Side-chain swaps in a minibinder for an XRE family transcriptional regulator

The target, an XRE family transcriptional regulator: MAKRRPDGPWHQYAREIGASIQRHRIDRGLTQEQVAYAAGLTRYTFQKFEKGESMPETPANPSLRNVMAIAQVLGVTLDELVPQPWPDLRAGLPYPPPPTGGA

The starting minibinder, 94 residues long: SMLDYFRRQFRRLRDILDNGNWPIEQFRENFREALNDLELLIGYYVRLKNRYADLIRAGASRAAIDDTLAEIQQSEKDISFTIKSMDDFYRAMQ

In silico complex, binder last:
């Protein structure tokens, strides 16, 4: 097997989102199957979201729609489920200047 | 073989995606994404089996061979779980 690469910032945060989903689910006494089906997901997909990995060495990237559905099922706000601080996900380009429209 | 079984299950689940009863399109889309992942999992399983054969032919260490066998076994469990999860999901949606 090739050596495992160090995890990037998104991979680390994807696991934190997964842990957040799991904590809120456990606090409500719900099984993975219960939350998955209520959110319209297979148990496989939901388990991958809680793990933070979709494939070996590939971070999970749940769609916004799926994260919102999970938040609704768990009865939490989106910011409770996806807490600060976030990794810096920007492209590293200079911040665009403010609009110059005639003030 | 186990691989033949996995490939038959993939084709059966693809038929369910294409021809099944899907009252809510989002559920079909999520099933399709799980099916795409299943295809990738089976591909990874094939690569592990090929690596095992290569290690045997090369006379690799017992540790390397045992590690690859454990990965193969875990891959079989992951694929089987995915197939069951997709079947259970489709049945629950009916």
């Amino acid at each position: 097997m090739a050596k495992r690469r160090p995890d990037g910032p998104w991979h680390q945060y994807a696991r934190e989102i997964g842990a957040s989903i799991q904590r809120h689910r456990i606090d409500r006494g719900l099984t993975q199957e219960q939350v998955a089906y209520a959110a319209g997901l297979t148990r496989y997909t939901f388990q991958k979201f809680e793990k933070g990995e979709s494939m070996p060495e590939t971070p999970a990237n749940p769609s916004l729609r799926n994260v919102m559905a999970i938040a609704q099922v768990l009865g939490v706000t989106l910011d409770e489920l996806v807490p600060q601080p976030w990794p810096d996900l920007r492209a590293g380009l200079p911040y665009p200047p403010p609009p110059t429209g005639g003030a | 073989s186990m691989l033949d079984y996995f490939r038959r299950q993939f084709r059966r689940l693809r038929d369910i995606l294409d021809n099944g009863n899907w009252p809510i399109e989002q559920f079909r889309e999520n099933f399709r994404e799980a099916l795409n992942d299943l295809e990738l999992l089976i591909g990874y399983y094939v690569r592990l089996k090929n690596r095992y054969a290569d290690l045997i032919r090369a006379g690799a260490s017992r540790a390397a061979i045992d590690d690859t066998l454990a990965e193969i076994q875990q891959s079989e469990k992951d694929i089987s779980f995915t197939i069951k999860s997709m079947d259970d999901f489709y049945r629950a949606m009916q």

The site centres on the target's Tyr44, with Arg43, Thr45, Gln47 and Lys48 in the same helix. Around it lie Tyr37, a loop from Gly40 to Thr42, another from Ser54 to Pro56, and Arg65. The binder meets this surface with its second and third helices. Both starting chains have a Leu41 and a Tyr44, so watch which chain is meant.

Every structure and outcome here is computed, and none has been confirmed by experiment. Each round makes its swaps in the parent, the best binder so far, and is judged against it.

Round 1. What does Y44W do in the binder's second helix?

Prediction: The design ranks about the same, and the parent stays. The binder's Tyr44 rests against the target's Pro56, and the larger tryptophan reaches Met55 too. Elsewhere, binder Asp88 loses its salt bridge to target Arg43, while binder Lys84 no longer sits close to that like charge. These changes may offset one another.

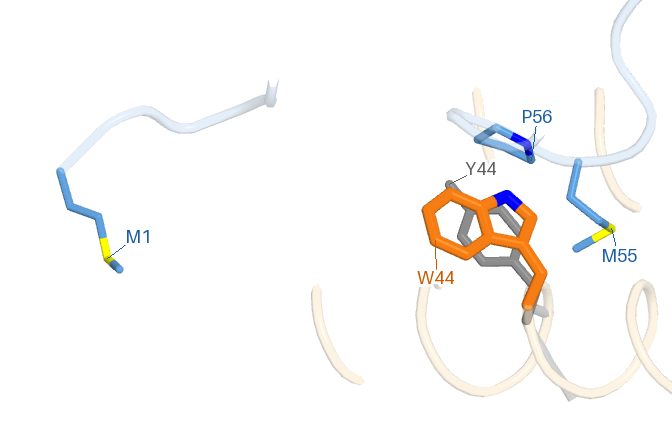
Y44W beside the target's Met1, Met55 and Pro56, with the old side chain in gray, the new one in orange and target residues in blue. The close-ups each come from a single predicted structure, whose polar contacts are dashed; the discussion ignores those that don't recur across predictions.

Round 2. How does T82I fare in the third helix?

Prediction: It is predicted to boost binding greatly, and Ile82 is carried forward. Both threonine and isoleucine lie against the target's Tyr44. Isoleucine keeps the branched shape but replaces a hydroxyl with hydrocarbon, which probably suits the aromatic ring better. The gain comes even though binder Leu41 loses touch with that ring and binder Asp88 loses its salt bridge to target Arg43.

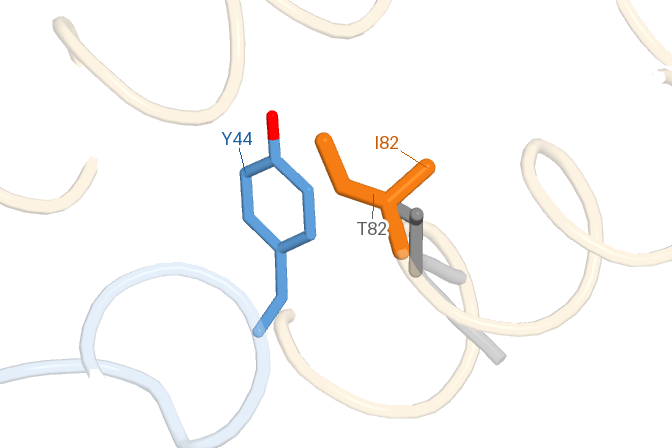
T82I next to the target's Tyr44.

Round 3. What follows from pairing A34Q with R51V in the second helix?

Prediction: The pair ranks far worse and is dropped. In the parent, Ala34 just brushes the target's Thr42, Tyr44 and Thr45, and Arg51 has no lasting contact. The variant cannot be placed reliably on the target. Glutamine may crowd the space that alanine occupies, but the two swaps cannot be judged separately.

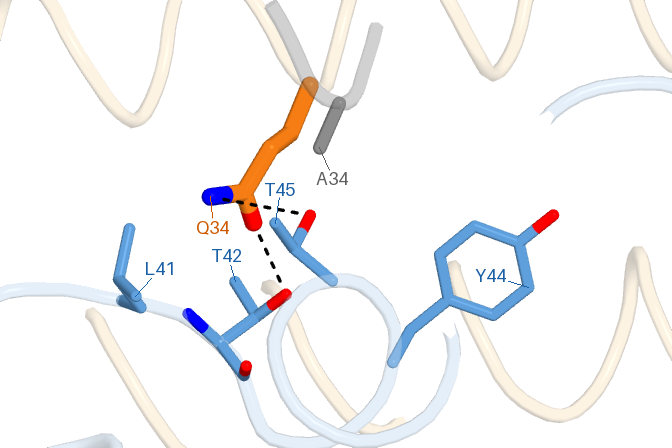
A34Q with the target's Leu41, Thr42, Tyr44 and Thr45.

Round 4. What if the binder takes Y44R and R51E?

Prediction: Predicted binding is essentially unchanged, so neither is kept. In this parent, Tyr44 touches the target's Met1, Met55 and Pro56, whereas arginine retains only Pro56. Binder position 51 makes no steady contact with either charge. The ring's broader coverage appears to add little.

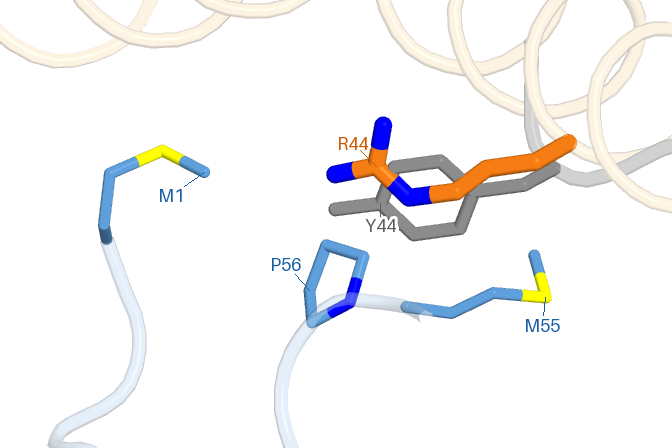
Y44R near the target's Met1, Met55 and Pro56.

Round 5. How do E33R and D88N do together?

Prediction: Modelled binding is much weaker, and the parent stands. The binder's Glu33 only grazes target Asn66, as its Asp88 does target Tyr37. The swaps remove two negative charges and add a positive one, which might be unwelcome at a site bearing arginines and a lysine. With no dependable pose for the variant, the contacts cannot confirm this.

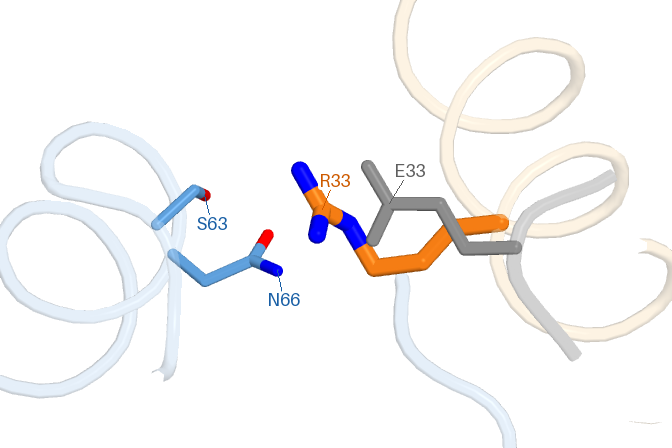
E33R alongside the target's Ser63 and Asn66.

Round 6. What comes of F81M with F89Y in the third helix?

Prediction: The design ranks far worse, and both phenylalanines stay. Binder Phe81 lies against the target's Arg43, Tyr44 and Gln47, while Phe89 covers its Tyr37, Gly40, Leu41 and Thr42. The variant's placement is uncertain. Losing one ring, adding a hydroxyl to the other, or both could be responsible.

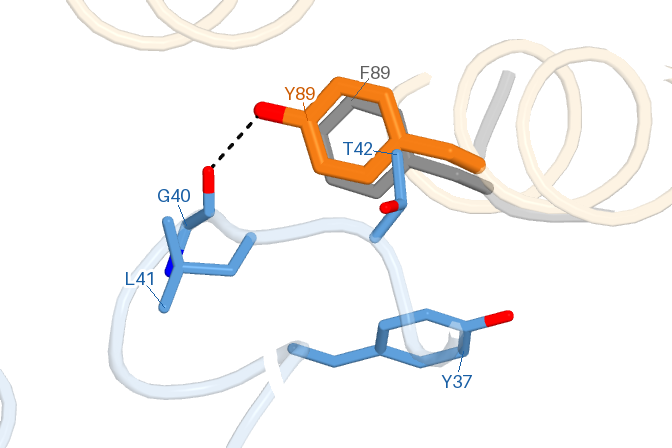
F89Y among the target's Tyr37, Gly40, Leu41 and Thr42.

Round 7. What is the effect of L41H in the binder's second helix?

Prediction: Predicted binding is stronger, and His41 joins Ile82 in the parent. Leucine touched only the target's Met55. Histidine keeps that contact and hydrogen bonds to target Ser54, including its backbone, so a ring with polar nitrogens seems to suit this loop. Binder Ser85 also gains a hydrogen bond to the backbone of target Tyr44.

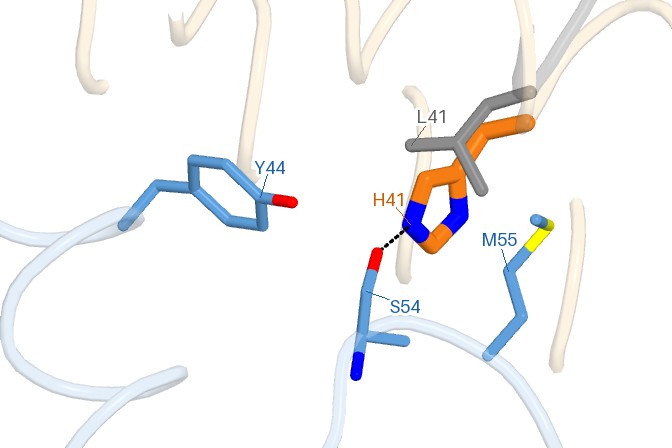
L41H with the target's Tyr44, Ser54 and Met55.

Round 8. Where does H41L combined with I82Y rank?

Prediction: It ranks far worse and is set aside. Returning to leucine removes the side chain that hydrogen bonds to target Ser54, and tyrosine may be too bulky for the spot where Ile82 meets target Tyr44. Both ideas rest on the parent's structure, since the variant settles into no convincing arrangement.

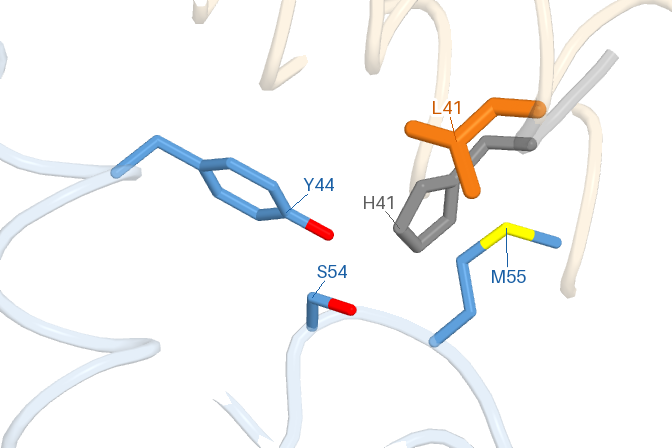
H41L beside the target's Tyr44, Ser54 and Met55.

Round 9. What happens with D88G in the third helix?

Prediction: The ranking hardly moves, and the parent keeps Asp88. Aspartate and glycine alike make only glancing contact with the target's Tyr37. The starting salt bridge to target Arg43 is already absent in this parent, so the side chain probably has little to contribute.

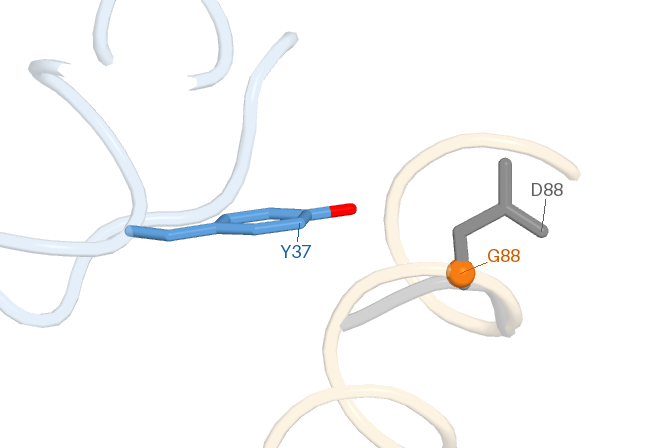
D88G near the target's Tyr37.

Round 10. How does the binder respond to I82E?

Prediction: It is predicted to bind more weakly, so Ile82 remains. Glutamate still reaches the target's Tyr44, but binder Asp37 loses its hydrogen bond and packing with that residue, and binder His41 loses contact with target Met55. A charge seems to fit poorly here, perhaps unsettling the acidic Asp37 at the same ring.

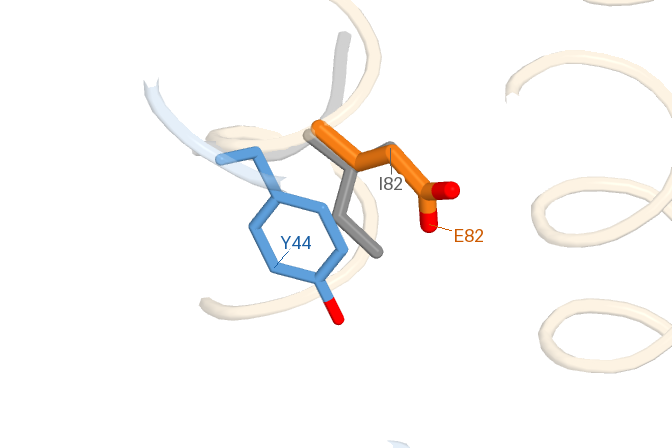
I82E against the target's Tyr44.

Round 11. What does E33R do by itself?

Prediction: The swap is predicted to diminish binding and is not kept. Glutamate skims the target's Asn66, arginine skims Ser63 as well, and binder Asn30 gains a hydrogen bond to Asn66. These contacts do not explain the decline. Repulsion from the target's neighbouring Arg65 is one possibility.

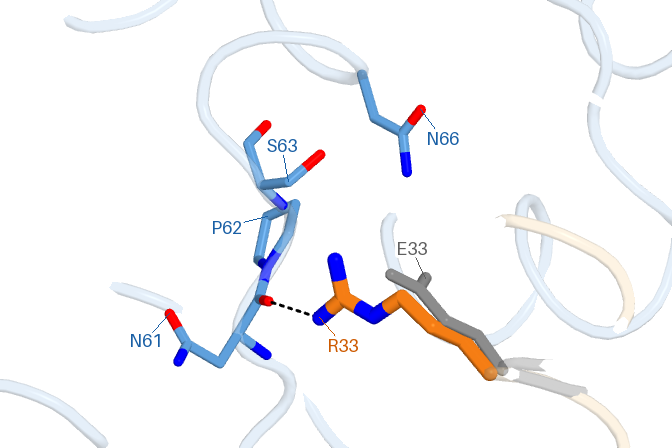
E33R with the target's Asn61, Pro62, Ser63 and Asn66.

Round 12. What about N30W in the second helix?

Prediction: Computed binding is far weaker, and the parent is retained. The binder's Asn30 hydrogen bonds to the backbone of target Gly40 and nestles against target Leu41. The variant has no trustworthy pose, but tryptophan is plausibly too large for a position so close to the loop.

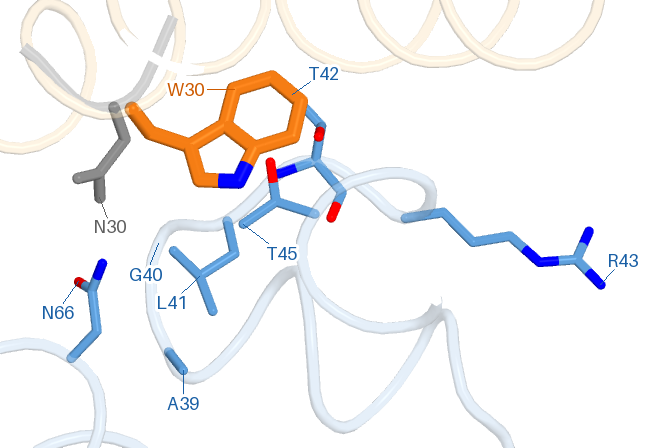
N30W laid onto the parent's pose, with target residues including Gly40, Leu41, Thr42 and Thr45.

Round 13. How do the binder swaps H41M and Y44F fare?

Prediction: Together they rank worse, and neither is carried forward. Methionine touches the target's Tyr44 and Met55 but lacks histidine's hydrogen bonds to Ser54. Phenylalanine holds on to target Met55 and loses Pro56, while binder Ala34 gains contact with target Tyr44. Since other swaps at binder position 44 were tolerated, the missing hydrogen bonds are the likelier cause.

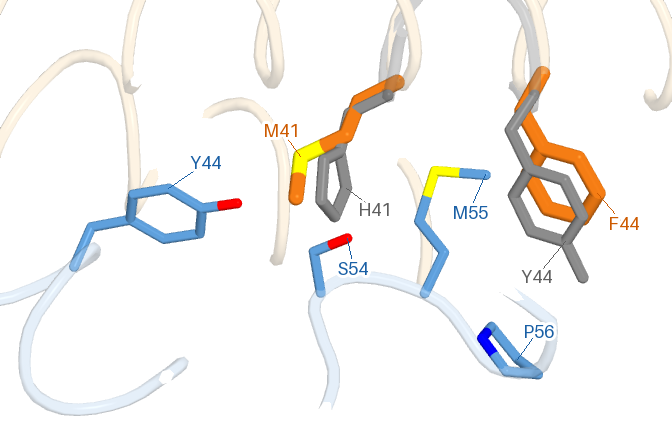
H41M and Y44F beside the target's Tyr44, Ser54, Met55 and Pro56.

Round 14. What results from Q26D with F89H?

Prediction: Predicted binding stays about level, leaving the parent in place. Binder Gln26 touches and hydrogen bonds to target Arg65, and aspartate forms a salt bridge there instead. Histidine at 89 keeps phenylalanine's contacts with the target's Leu41 and Thr42 but gives up Tyr37 and Gly40. A gain may cancel a loss, or both swaps may matter little.

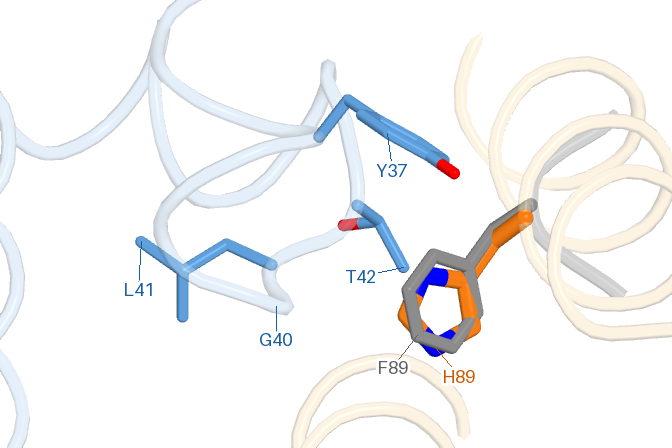
F89H with the target's Tyr37, Gly40, Leu41 and Thr42.

Round 15. How does N30Y do alongside A34S?

Prediction: The combination is predicted to diminish binding sharply and is discarded. Tyrosine replaces the amide that bonds to the backbone of target Gly40, and serine adds a hydroxyl near the target's Thr42, Tyr44 and Thr45. No reliable complex emerges. The resemblance to N30W suggests trouble with large rings at binder position 30, though A34S may contribute.

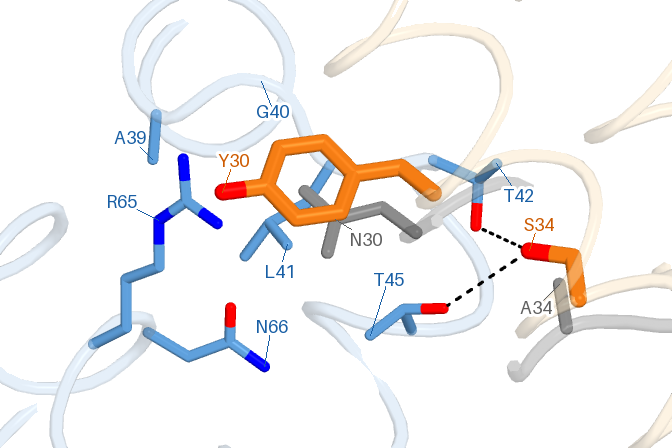
N30Y and A34S among target residues including Gly40, Leu41, Thr42 and Thr45.

Round 16. What does F81H do in the third helix?

Prediction: It ranks roughly even with the parent, which keeps Phe81. Packing against the target's Arg43, Tyr44 and Gln47 gives way to a hydrogen bond with Gln47, and binder Ser85 loses its bond to the backbone of target Tyr44. The new polar contact may make up for what is lost.

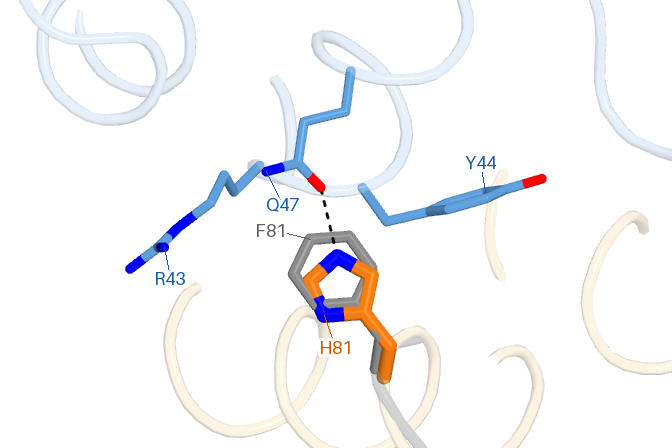
F81H next to the target's Arg43, Tyr44 and Gln47.

Round 17. What happens when N30E comes with L40K?

Prediction: The design is predicted to bind more tightly, and both swaps enter the parent. Glu30 gives up asparagine's bond to target Gly40 but lies along the target's Leu41, Thr42 and Thr45, hydrogen bonding to both threonines and to the backbone of Thr42. Its carboxylate is well suited to accept such bonds. Lys40, like leucine before it, scarcely reaches target Met55, and binder Gln26 loses its packing with target Arg65. The contacts point to Glu30, although neither swap is tested alone.

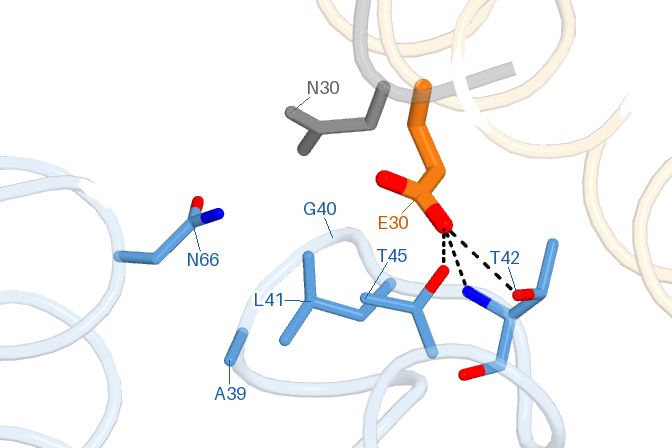
N30E with target residues including Gly40, Leu41, Thr42 and Thr45.

Round 18. How does A92R fare near the binder's end?

Prediction: Modelled binding is much the same, and Ala92 stays. Either side chain leans on the target's Tyr37, and the longer arginine finds no further partner. Binder Phe27 loses contact with target Gly40, with no evident net cost.

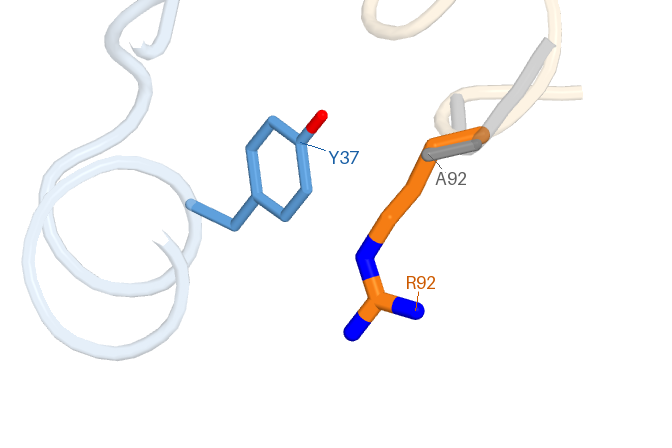
A92R beside the target's Tyr37.

Round 19. What do E29V and A92T do together?

Prediction: The pair ranks about the same and is not adopted. Valine removes the salt bridge from binder Glu29 to target Arg65 and makes no steady contact itself, while binder Gln26 comes back against that arginine, perhaps compensating. Threonine at 92 touches target Tyr37 as alanine does.

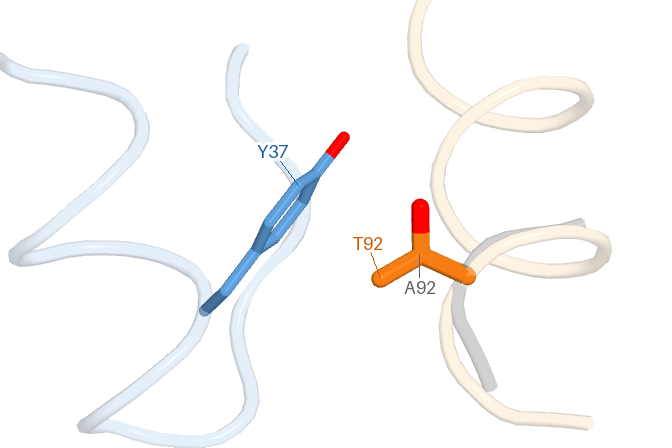
A92T near the target's Tyr37.

The best design overall is the parent from round 17, which carries N30E, L40K, L41H and T82I. It ranks far better than the start, and its interface is predicted with confidence.

Its sequence: SMLDYFRRQFRRLRDILDNGNWPIEQFREEFREALNDLEKHIGYYVRLKNRYADLIRAGASRAAIDDTLAEIQQSEKDISFIIKSMDDFYRAMQ

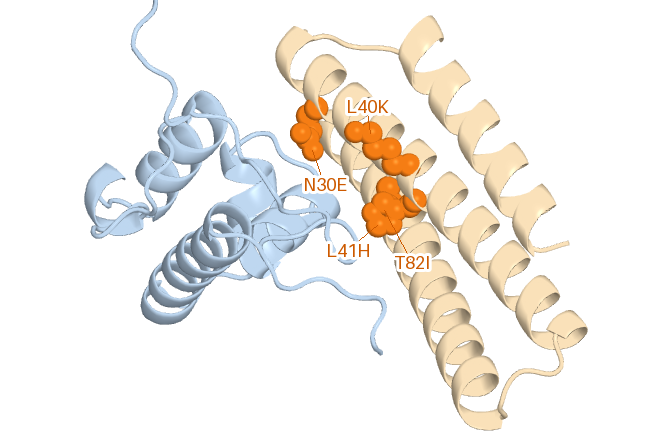
The whole final complex, with the target in pale blue, the binder in pale orange and the side chains that differ from the start as orange spheres.

The predictions favor a binder that surrounds the target's Tyr44 and hydrogen bonds to the loops on either side. The clearest preference is for a moderately sized nonpolar side chain, isoleucine, at binder position 82, with Asp37, Phe81 and Ser85 meeting the same tyrosine. At binder position 41 they favor histidine, which bonds to target Ser54 while touching Met55. At position 30 they favor glutamate facing the target's Thr42 and Thr45, with the caveat that it comes paired with Lys40. Binder Phe89 covers the target's Tyr37 and the adjoining loop.

Binder positions 44, 88 and 92 accept quite different side chains with little predicted change, and 81 accepts histidine. The predictions disfavor large aromatic rings at 30, glutamate at 82 and arginine at 33. Larger residues at 34, methionine at 41 or 81, and tyrosine at 82 or 89 also call for caution, though each appears only in a paired swap.